Designing a minibinder against ribosomal protein uL22

The surface that this binder covers lies on large ribosomal subunit protein uL22 from Picrophilus torridus. It is made mostly of helices and neighbouring loops, where aromatic rings, valines and prolines mix with glycines and charged side chains. All structures and binding outcomes described here come from computation, and none has been measured at the bench.

The target sequence is: MKGYSIKEFPERSARARIREIDISLKDAVNVAHFLKGMDLDSAKNVLDNVIEKKVPVPYFRYMDSVSHRKGIGPGRYPVKAARAFKKLLEDVSANAEFKGLSDSLEIVHIAVSKGRMIKKYTPKAYGRAGAFFKDLVNLEVVVRESGEE

The starting minibinder, 68 residues long, is: DKMVEIYRLLPELYRDPSAEAVEELKQYLRENGYEVNEKIERYLDEILHYPEKALESGKKLIKEIEKQ

Predicted structure:
Amino acid sequence: MKGYSIKEFPERSARARIREIDISLKDAVNVAHFLKGMDLDSAKNVLDNVIEKKVPVPYFRYMDSVSHRKGIGPGRYPVKAARAFKKLLEDVSANAEFKGLSDSLEIVHIAVSKGRMIKKYTPKAYGRAGAFFKDLVNLEVVVRESGEE
Amino acid sequence: DKMVEIYRLLPELYRDPSAEAVEELKQYLRENGYEVNEKIERYLDEILHYPEKALESGKKLIKEIEKQ
């Protein structure tokens, strides 16, 4: 059997996903962007603080809409999305443990995609005539061993 | 705690970077027992001058602080 880097490379990472959840796509995209590249333990801790509204998530938007320049707007507290990402990170942490990876893990990939469309009702429409459509959201994450830094 | 406050200060720095805000964050770090080493200075300078990198530089900044 080979201890060559290719085989160790697949064995030194773990992944998880959650499909078809009912959270804001905008919130999910900004939370994913916020978490990318963090250590897994730091990400889990910061998500707890976001859920408790102690730490804001920076949101991207145009800084000057006339020139279409992009920037970072006011921080927000997307608690529903943060709970979903916390579950995702717990799942990947469990997967990493099952694979025997070290406890020093870094998020190297975290992504959001659109899932299925569902029909929803708003209170203004009182459920019968005022339906609207919403895309469900898929989340995925990959972590790898980061070494002992 | 101290890391929560750093996480609170960073989005305002990303949104409206200024030399004054950078110095305030440096002073907060020193008052709370952190060394403002060359890497931390560099990441703060990147946040100040390169908005397109601000979030990534902020994450590197946090990693460097957490090592201490």

Each candidate is made from the best design so far, called the reference, and is compared with it. The starting design is the first reference, and it cannot be placed on the target with confidence.

What does K63E, a charge reversal in the binder's fourth helix, do? It is predicted to impair binding. Neither version has a reliable position on the target, so contacts cannot explain the difference, and the binder keeps Lys63.

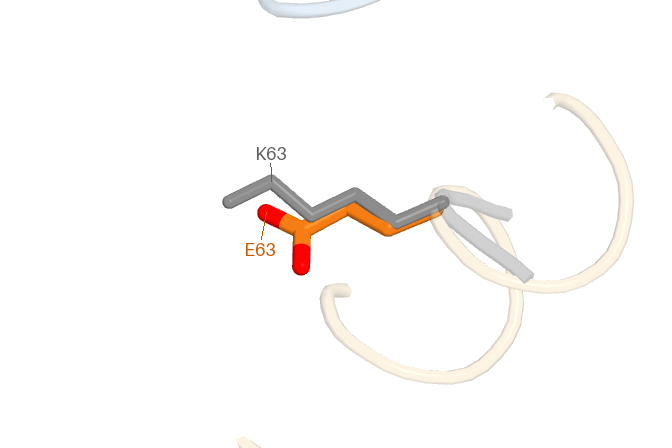
K63E with the old binder laid onto the new pose, the old side chain gray and the new one orange; target residues are blue in close-ups, but none is near enough here. Each close-up shows one of several predicted models, with close polar atoms joined by dashes; the description keeps to bonds found in a majority of the models.

How does L55F, in the same helix, fare? It is predicted to improve binding, and the candidate becomes the reference. The binder now takes a defined position, with its Phe55 resting against the target's His33, Phe34, Pro58 and Phe60. Phenylalanine reaches farther than leucine and offers a broader nonpolar face, which probably lets it fill this ring-lined patch better.

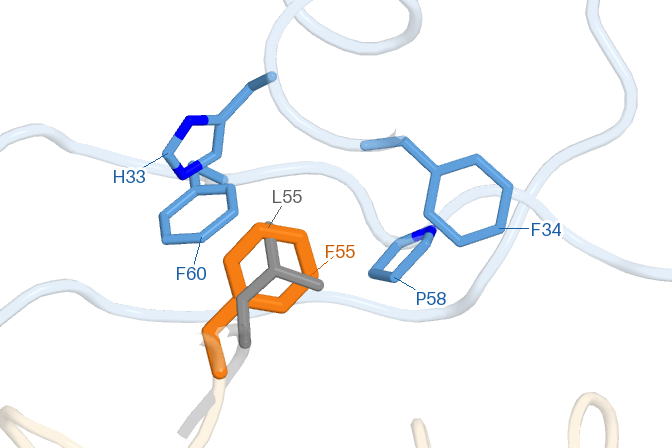
L55F beside target residues His33, Phe34, Pro58 and Phe60.

What follows from pairing E52S, in a binder loop, with E66A, in the fourth helix? The result is a large predicted loss. In the reference, binder Glu52 only grazes target His68, while binder Glu66 hydrogen bonds to target Ser42. With both replaced, the binder's placement becomes uncertain. Alanine cannot make that hydrogen bond, which makes E66A a plausible cause, but the swaps are not separated. Both glutamates stay.

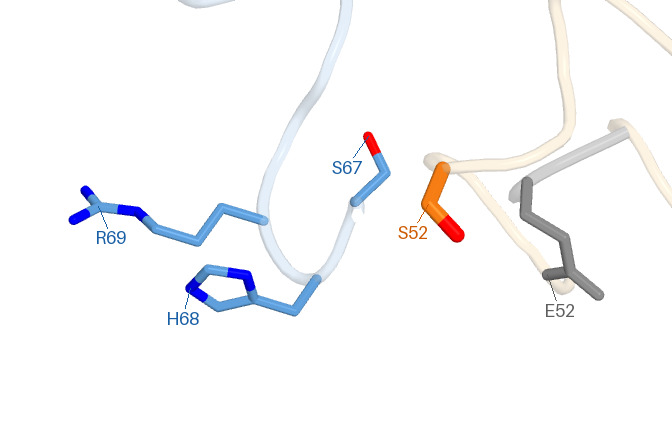
E52S near target residues Ser67, His68 and Arg69.

Suppose the fourth helix takes F55S and K67H together: what happens? The pair is expected to hurt badly and is dropped. Binder Lys67 has no lasting contact in the reference, whereas Phe55 fills the patch around target Phe34 and Phe60. The candidate no longer docks convincingly. A small, polar serine is a poor substitute on that surface and is the likelier culprit, though the histidine may contribute.

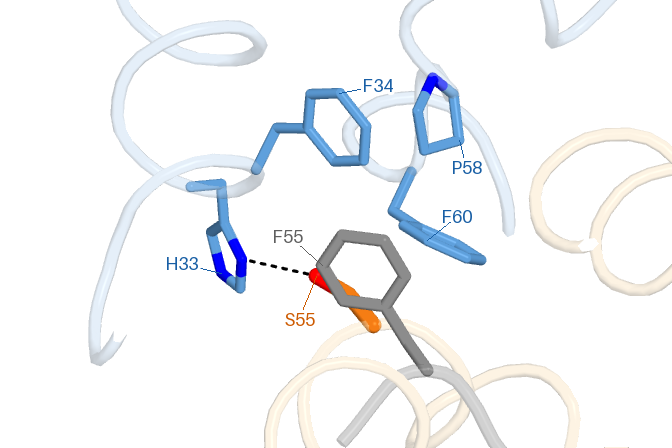
F55S with target residues His33, Phe34, Pro58 and Phe60.

How do R8I in the first helix and K59L in the fourth affect the complex? They are predicted to destabilize it greatly, so the reference stands. Binder Arg8 only skims target Lys54, Pro56 and Tyr77, but binder Lys59 hydrogen bonds to the backbone of target His33 and Lys36 and leans on Phe34. The candidate has no dependable pose. Leucine offers hydrocarbon without a hydrogen bond donor, which may account for part of the loss.

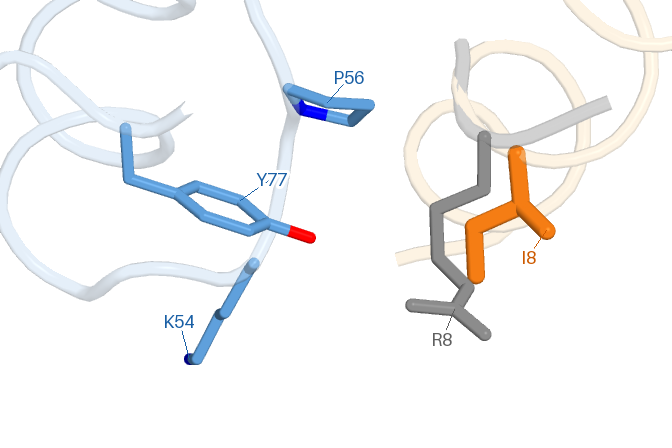
R8I laid onto the earlier design's pose, near target Lys54, Pro56 and Tyr77.

What about F55I with K59Y, both in the fourth helix? This candidate is expected to reduce affinity sharply and is set aside. It alters both the binder residue lying in the target's Phe34 and Phe60 patch and the one bonding to the nearby backbone, and no trustworthy arrangement remains. Isoleucine may be too short and tyrosine too bulky for these jobs, but their shares of the loss are unknown.

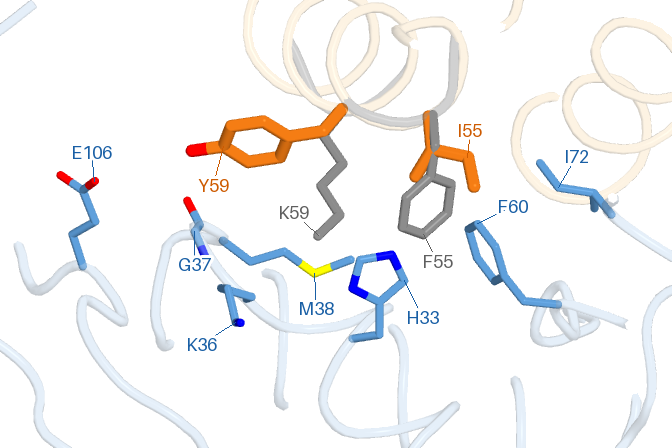
F55I and K59Y laid onto the earlier design's pose, with target residues including His33, Lys36, Met38 and Phe60.

What is the effect of Y7R alone, in the first helix? It is predicted to impair binding severely. Binder Tyr7 lies against the target's Phe34, Val46 and Val55, and with arginine there the binder loses its defined position. These nonpolar neighbours probably suit an aromatic ring far better than a charged group that prefers water. The tyrosine is retained.

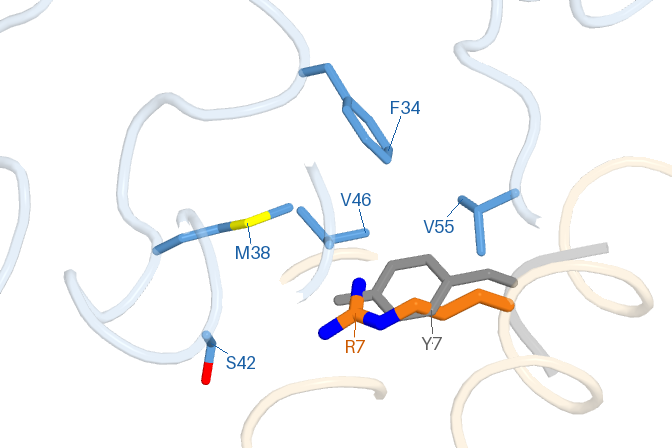
Y7R laid onto the earlier design's pose, with target residues including Phe34, Val46 and Val55.

Where do E5K and P11F, both in the first helix, lead? They bring a large predicted gain, and this candidate becomes the reference. Binder position 5 makes no persistent contact with either residue. Binder Pro11 only brushes target Pro56 and Pro58, whereas Phe11 presses against both and reaches Ile72 and Gly75. Elsewhere, binder Val4 meets target Asn49 and binder Arg15 bonds to the backbone of target Gly73, while binder Lys63 loses its bond to the backbone of target Gly37.

The contacts point toward Phe11, which adds nonpolar surface and replaces a proline that can distort a helix. Still, E5K also changes the binder's charge, so the gain belongs to the pair.

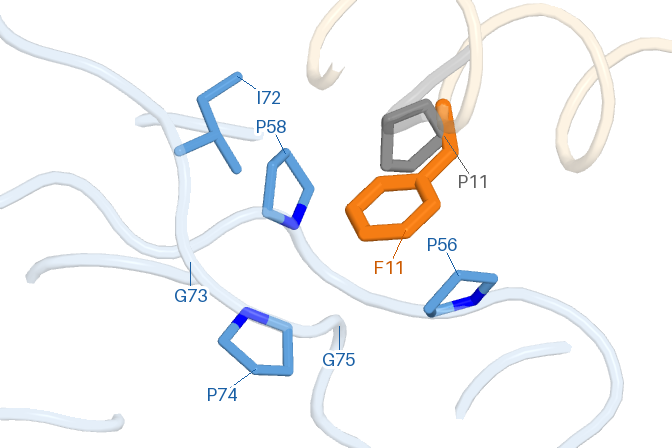
P11F among target residues Pro56, Pro58 and Ile72 through Gly75.

How does the first helix take R8Y? The swap is expected to hurt a great deal. In the current reference, binder Arg8 hydrogen bonds to target Tyr77 and the backbone of target Lys54. Tyrosine holds no steady contact in its place, and binder Arg15 also slips off target Ile72. The site appears to favor arginine's long reach and spread of hydrogen bond donors, and Arg8 stays.

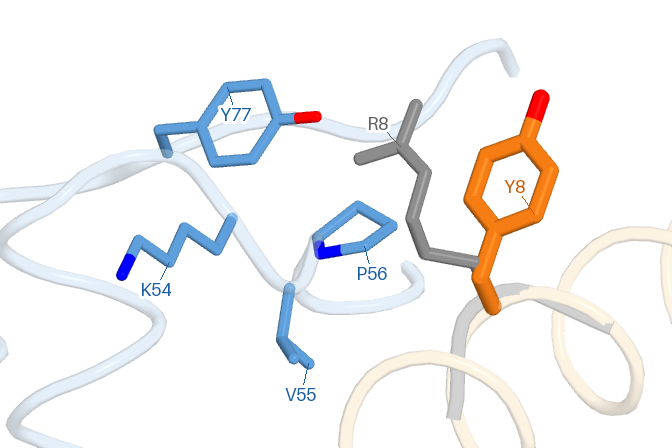
R8Y beside target residues Lys54, Val55, Pro56 and Tyr77.

What comes of R8M, Y14F and R15Y together in that helix? The complex is predicted to be strongly destabilized, and none is kept. Besides the bonds from binder Arg8, the reference has binder Tyr14 and Arg15 against target Ile72, with Arg15 bonding to the backbone of target Gly73. The candidate cannot be positioned reliably. Removing both arginines plausibly costs their backbone bonds, though no single swap can be blamed.

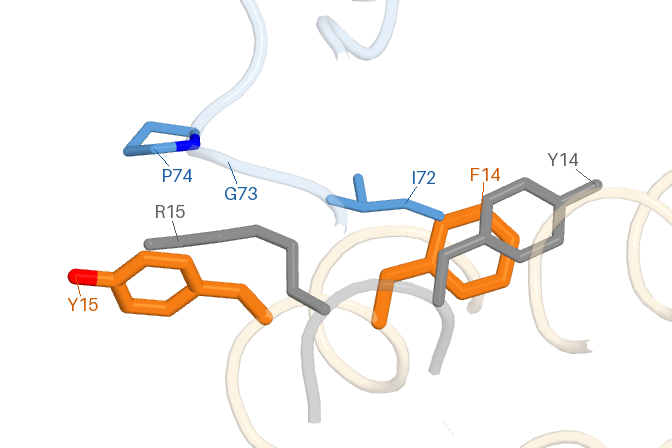
R15Y and Y14F near target residues Ile72, Gly73 and Pro74.

And if R8K and F11T in the first helix accompany K59R in the fourth? A steep predicted loss follows, leaving the reference unchanged. Binder Lys8 and Arg59 still touch target Lys54 and Lys36 respectively, but without the earlier hydrogen bonds. Binder Thr11 retains only target Pro56 from the surface that phenylalanine covers. Some new packing appears elsewhere, yet binder Arg15 lets go of target Ile72 and Gly73, and binder Lys63 loses a salt bridge to target Asp39. Whichever swap matters most, keeping a charge does not guarantee keeping its hydrogen bonds.

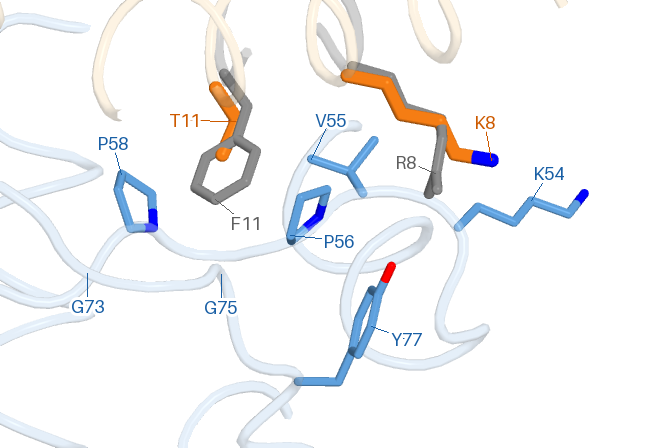
F11T and R8K with target residues including Lys54, Pro56, Pro58 and Tyr77.

What does V4E, near the start of the first helix, do to affinity? It is expected to reduce it markedly, so the valine remains. Binder Val4 sits against the target's Asn49, Lys54 and Val55, while glutamate touches only Lys54 and forms no salt bridge with it. A reasonable inference is that a carboxylate is costly to place beside this partly nonpolar surface.

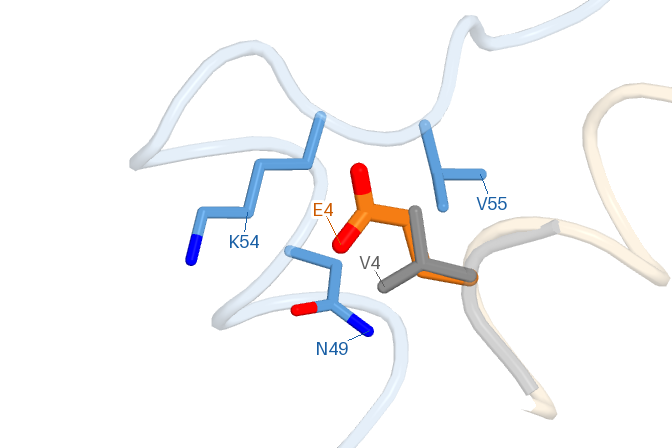
V4E beside target residues Asn49, Lys54 and Val55.

How does V4M fare when combined with K59R? The pair is predicted to impair binding heavily and is discarded. Binder Met4 keeps only the contact with target Asn49, and binder Arg59 bonds to the backbone of target Lys36 but no longer to His33. Binder Lys63 trades its salt bridge with target Asp39 for a backbone bond to Gly37. Either larger side chain could be disturbing the fit.

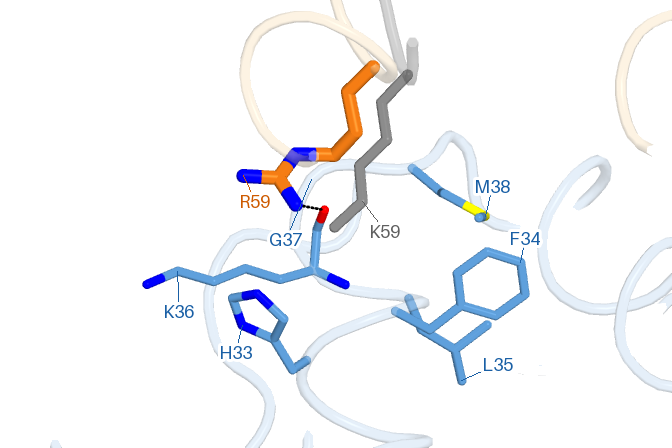
K59R along the target stretch from His33 to Met38.

What happens with E52Y in the binder loop and K67R in the fourth helix? They are expected to hurt, and neither is carried forward. Binder position 52 stays marginal, moving from faint contact with target Val66 and Arg69 to faint contact with Lys70. In this reference binder Lys67 forms a salt bridge with target Glu148, which arginine does not maintain. That may explain the loss, although the swap is not tested alone.

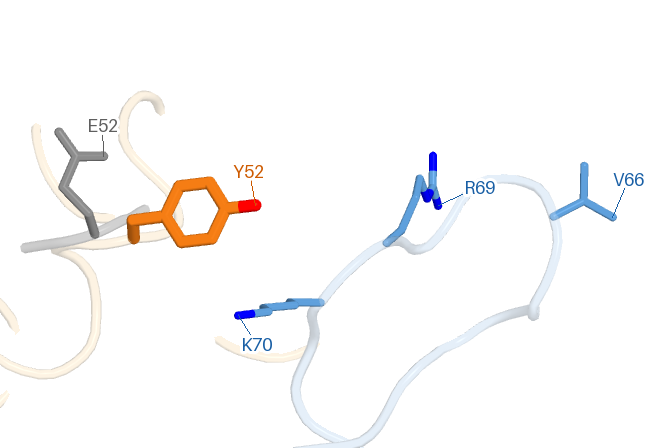
E52Y near target residues Val66, Arg69 and Lys70.

What do R15W in the first helix and K59Q in the fourth yield? They give a large predicted loss, and the reference holds. Binder Trp15 lies against target Gly73 and Pro74 but gives up arginine's backbone bond and its contact with Ile72. Binder Gln59 bonds to the backbone of target Phe34 in place of His33 and Lys36, and binder Lys63 again shifts from target Asp39 to Gly37. Neutral side chains may serve these backbone sites less well than positively charged donors do.

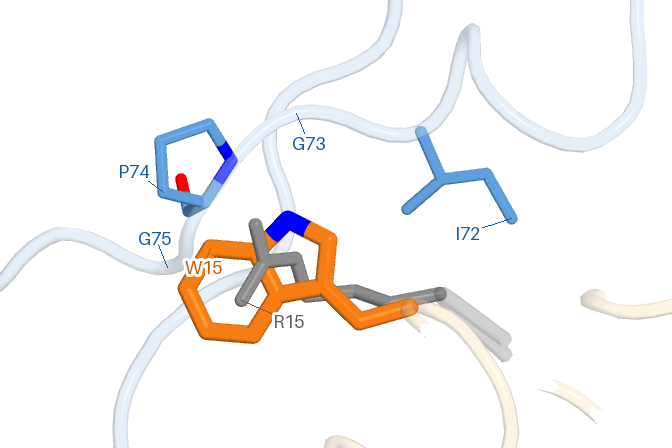
R15W beside the target loop from Ile72 to Gly75.

What does K59S do on its own? It is predicted to destabilize the complex substantially. Binder Ser59 still bonds to the backbone of target Lys36 but misses His33. Farther away, binder Val4 parts from target Asn49, and binder Arg15 loses its bond to target Gly73. This candidate isolates position 59 and suggests that lysine's length and charge help seat the whole binder, so Lys59 stays.

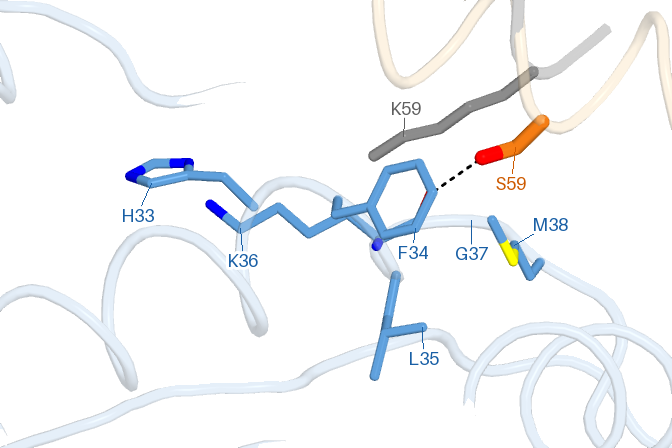
K59S with target residues His33 through Met38.

How do V4P in the first helix and F55M in the fourth turn out? Together they are expected to enhance affinity, making this candidate the reference. Binder Met55 covers the same target residues as phenylalanine: His33, Phe34, Pro58 and Phe60. Its long, unbranched chain may adapt to the patch in a way that leucine cannot. Binder Lys59 gains contact with target Met38, while binder Lys63 settles against target Asp39 and loses a salt bridge to Glu106.

Binder Pro4 touches only target Lys54, just as Glu4 does, so lost contacts alone probably do not explain the V4E result. Proline is uncharged and often tolerated in a helix's first turn. Which swap supplies the gain remains open.

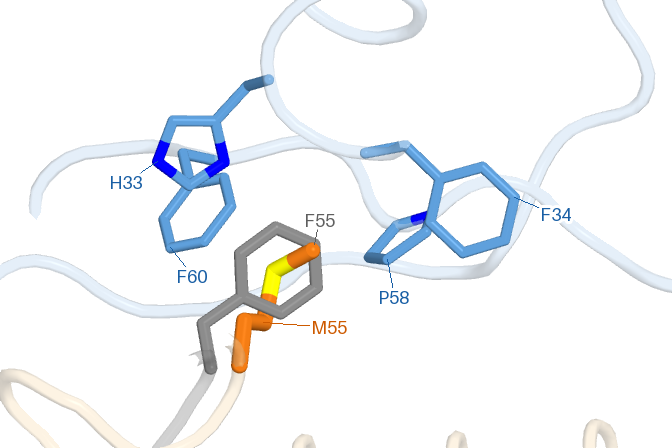
F55M among target residues His33, Phe34, Pro58 and Phe60.

What results from A21G in the second helix, K53E in a loop and L61I in the fourth helix? The trio is predicted to stabilize the complex and is adopted into the reference. None of these binder positions has a lasting target contact before or after. Binder Lys63 leaves target Asp39 and regains both the backbone bond to Gly37 and the salt bridge to Glu106. An indirect effect on shape or charge is possible, but the contacts do not settle the cause.

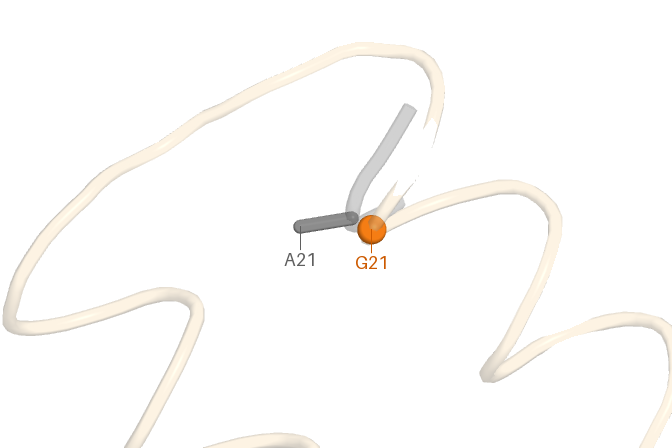
A21G, with no target residue close enough to be drawn.

This last candidate is the best design overall, with a confidently modelled interface and a large predicted gain over the start. It carries V4P, E5K, P11F, A21G, K53E, L55M and L61I.

Its sequence is: DKMPKIYRLLFELYRDPSAEGVEELKQYLRENGYEVNEKIERYLDEILHYPEEAMESGKKIIKEIEKQ

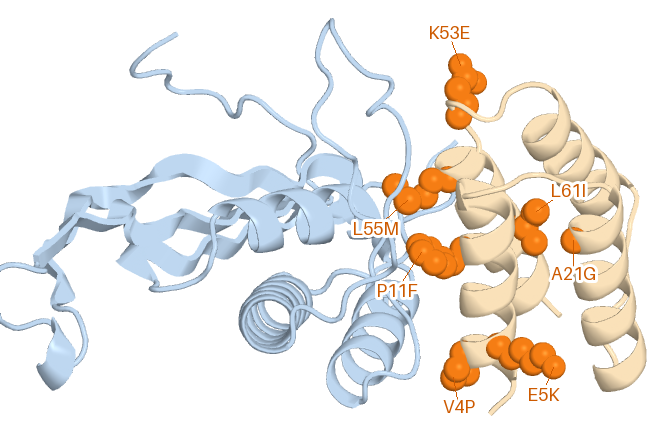
The whole final complex, with the target pale blue, the binder pale orange and the side chains that differ from the start as orange spheres.

For this target, the predictions favor nonpolar anchors on the binder's first and fourth helices. Binder Tyr7 covers target Phe34, Val46 and Val55, and binder Phe11 covers target Pro56, Pro58, Ile72 and Gly75. At binder position 55, methionine or phenylalanine suits the patch formed by target His33, Phe34, Pro58 and Phe60.

Around these anchors, they favor long, positive side chains that hydrogen bond to the target's backbone: binder Arg8 to target Lys54, Arg15 to target Gly73, Lys59 to target His33, Phe34 and Lys36, and Lys63 to target Gly37, with a salt bridge to Glu106. Single swaps support Arg8 and Lys59 most clearly. The case for Arg15, and for binder Glu66, which bonds to target Ser42 despite the like charge of nearby Asp39, rests on combined swaps.

The predictions argue against glutamate at binder position 4, where valine or proline serves, and against arginine at 7, tyrosine at 8, serine at 59 or glutamate at 63. With less certainty, they also disfavor short or polar side chains at 11 and 55, and treating lysine and arginine as interchangeable at 8 and 59.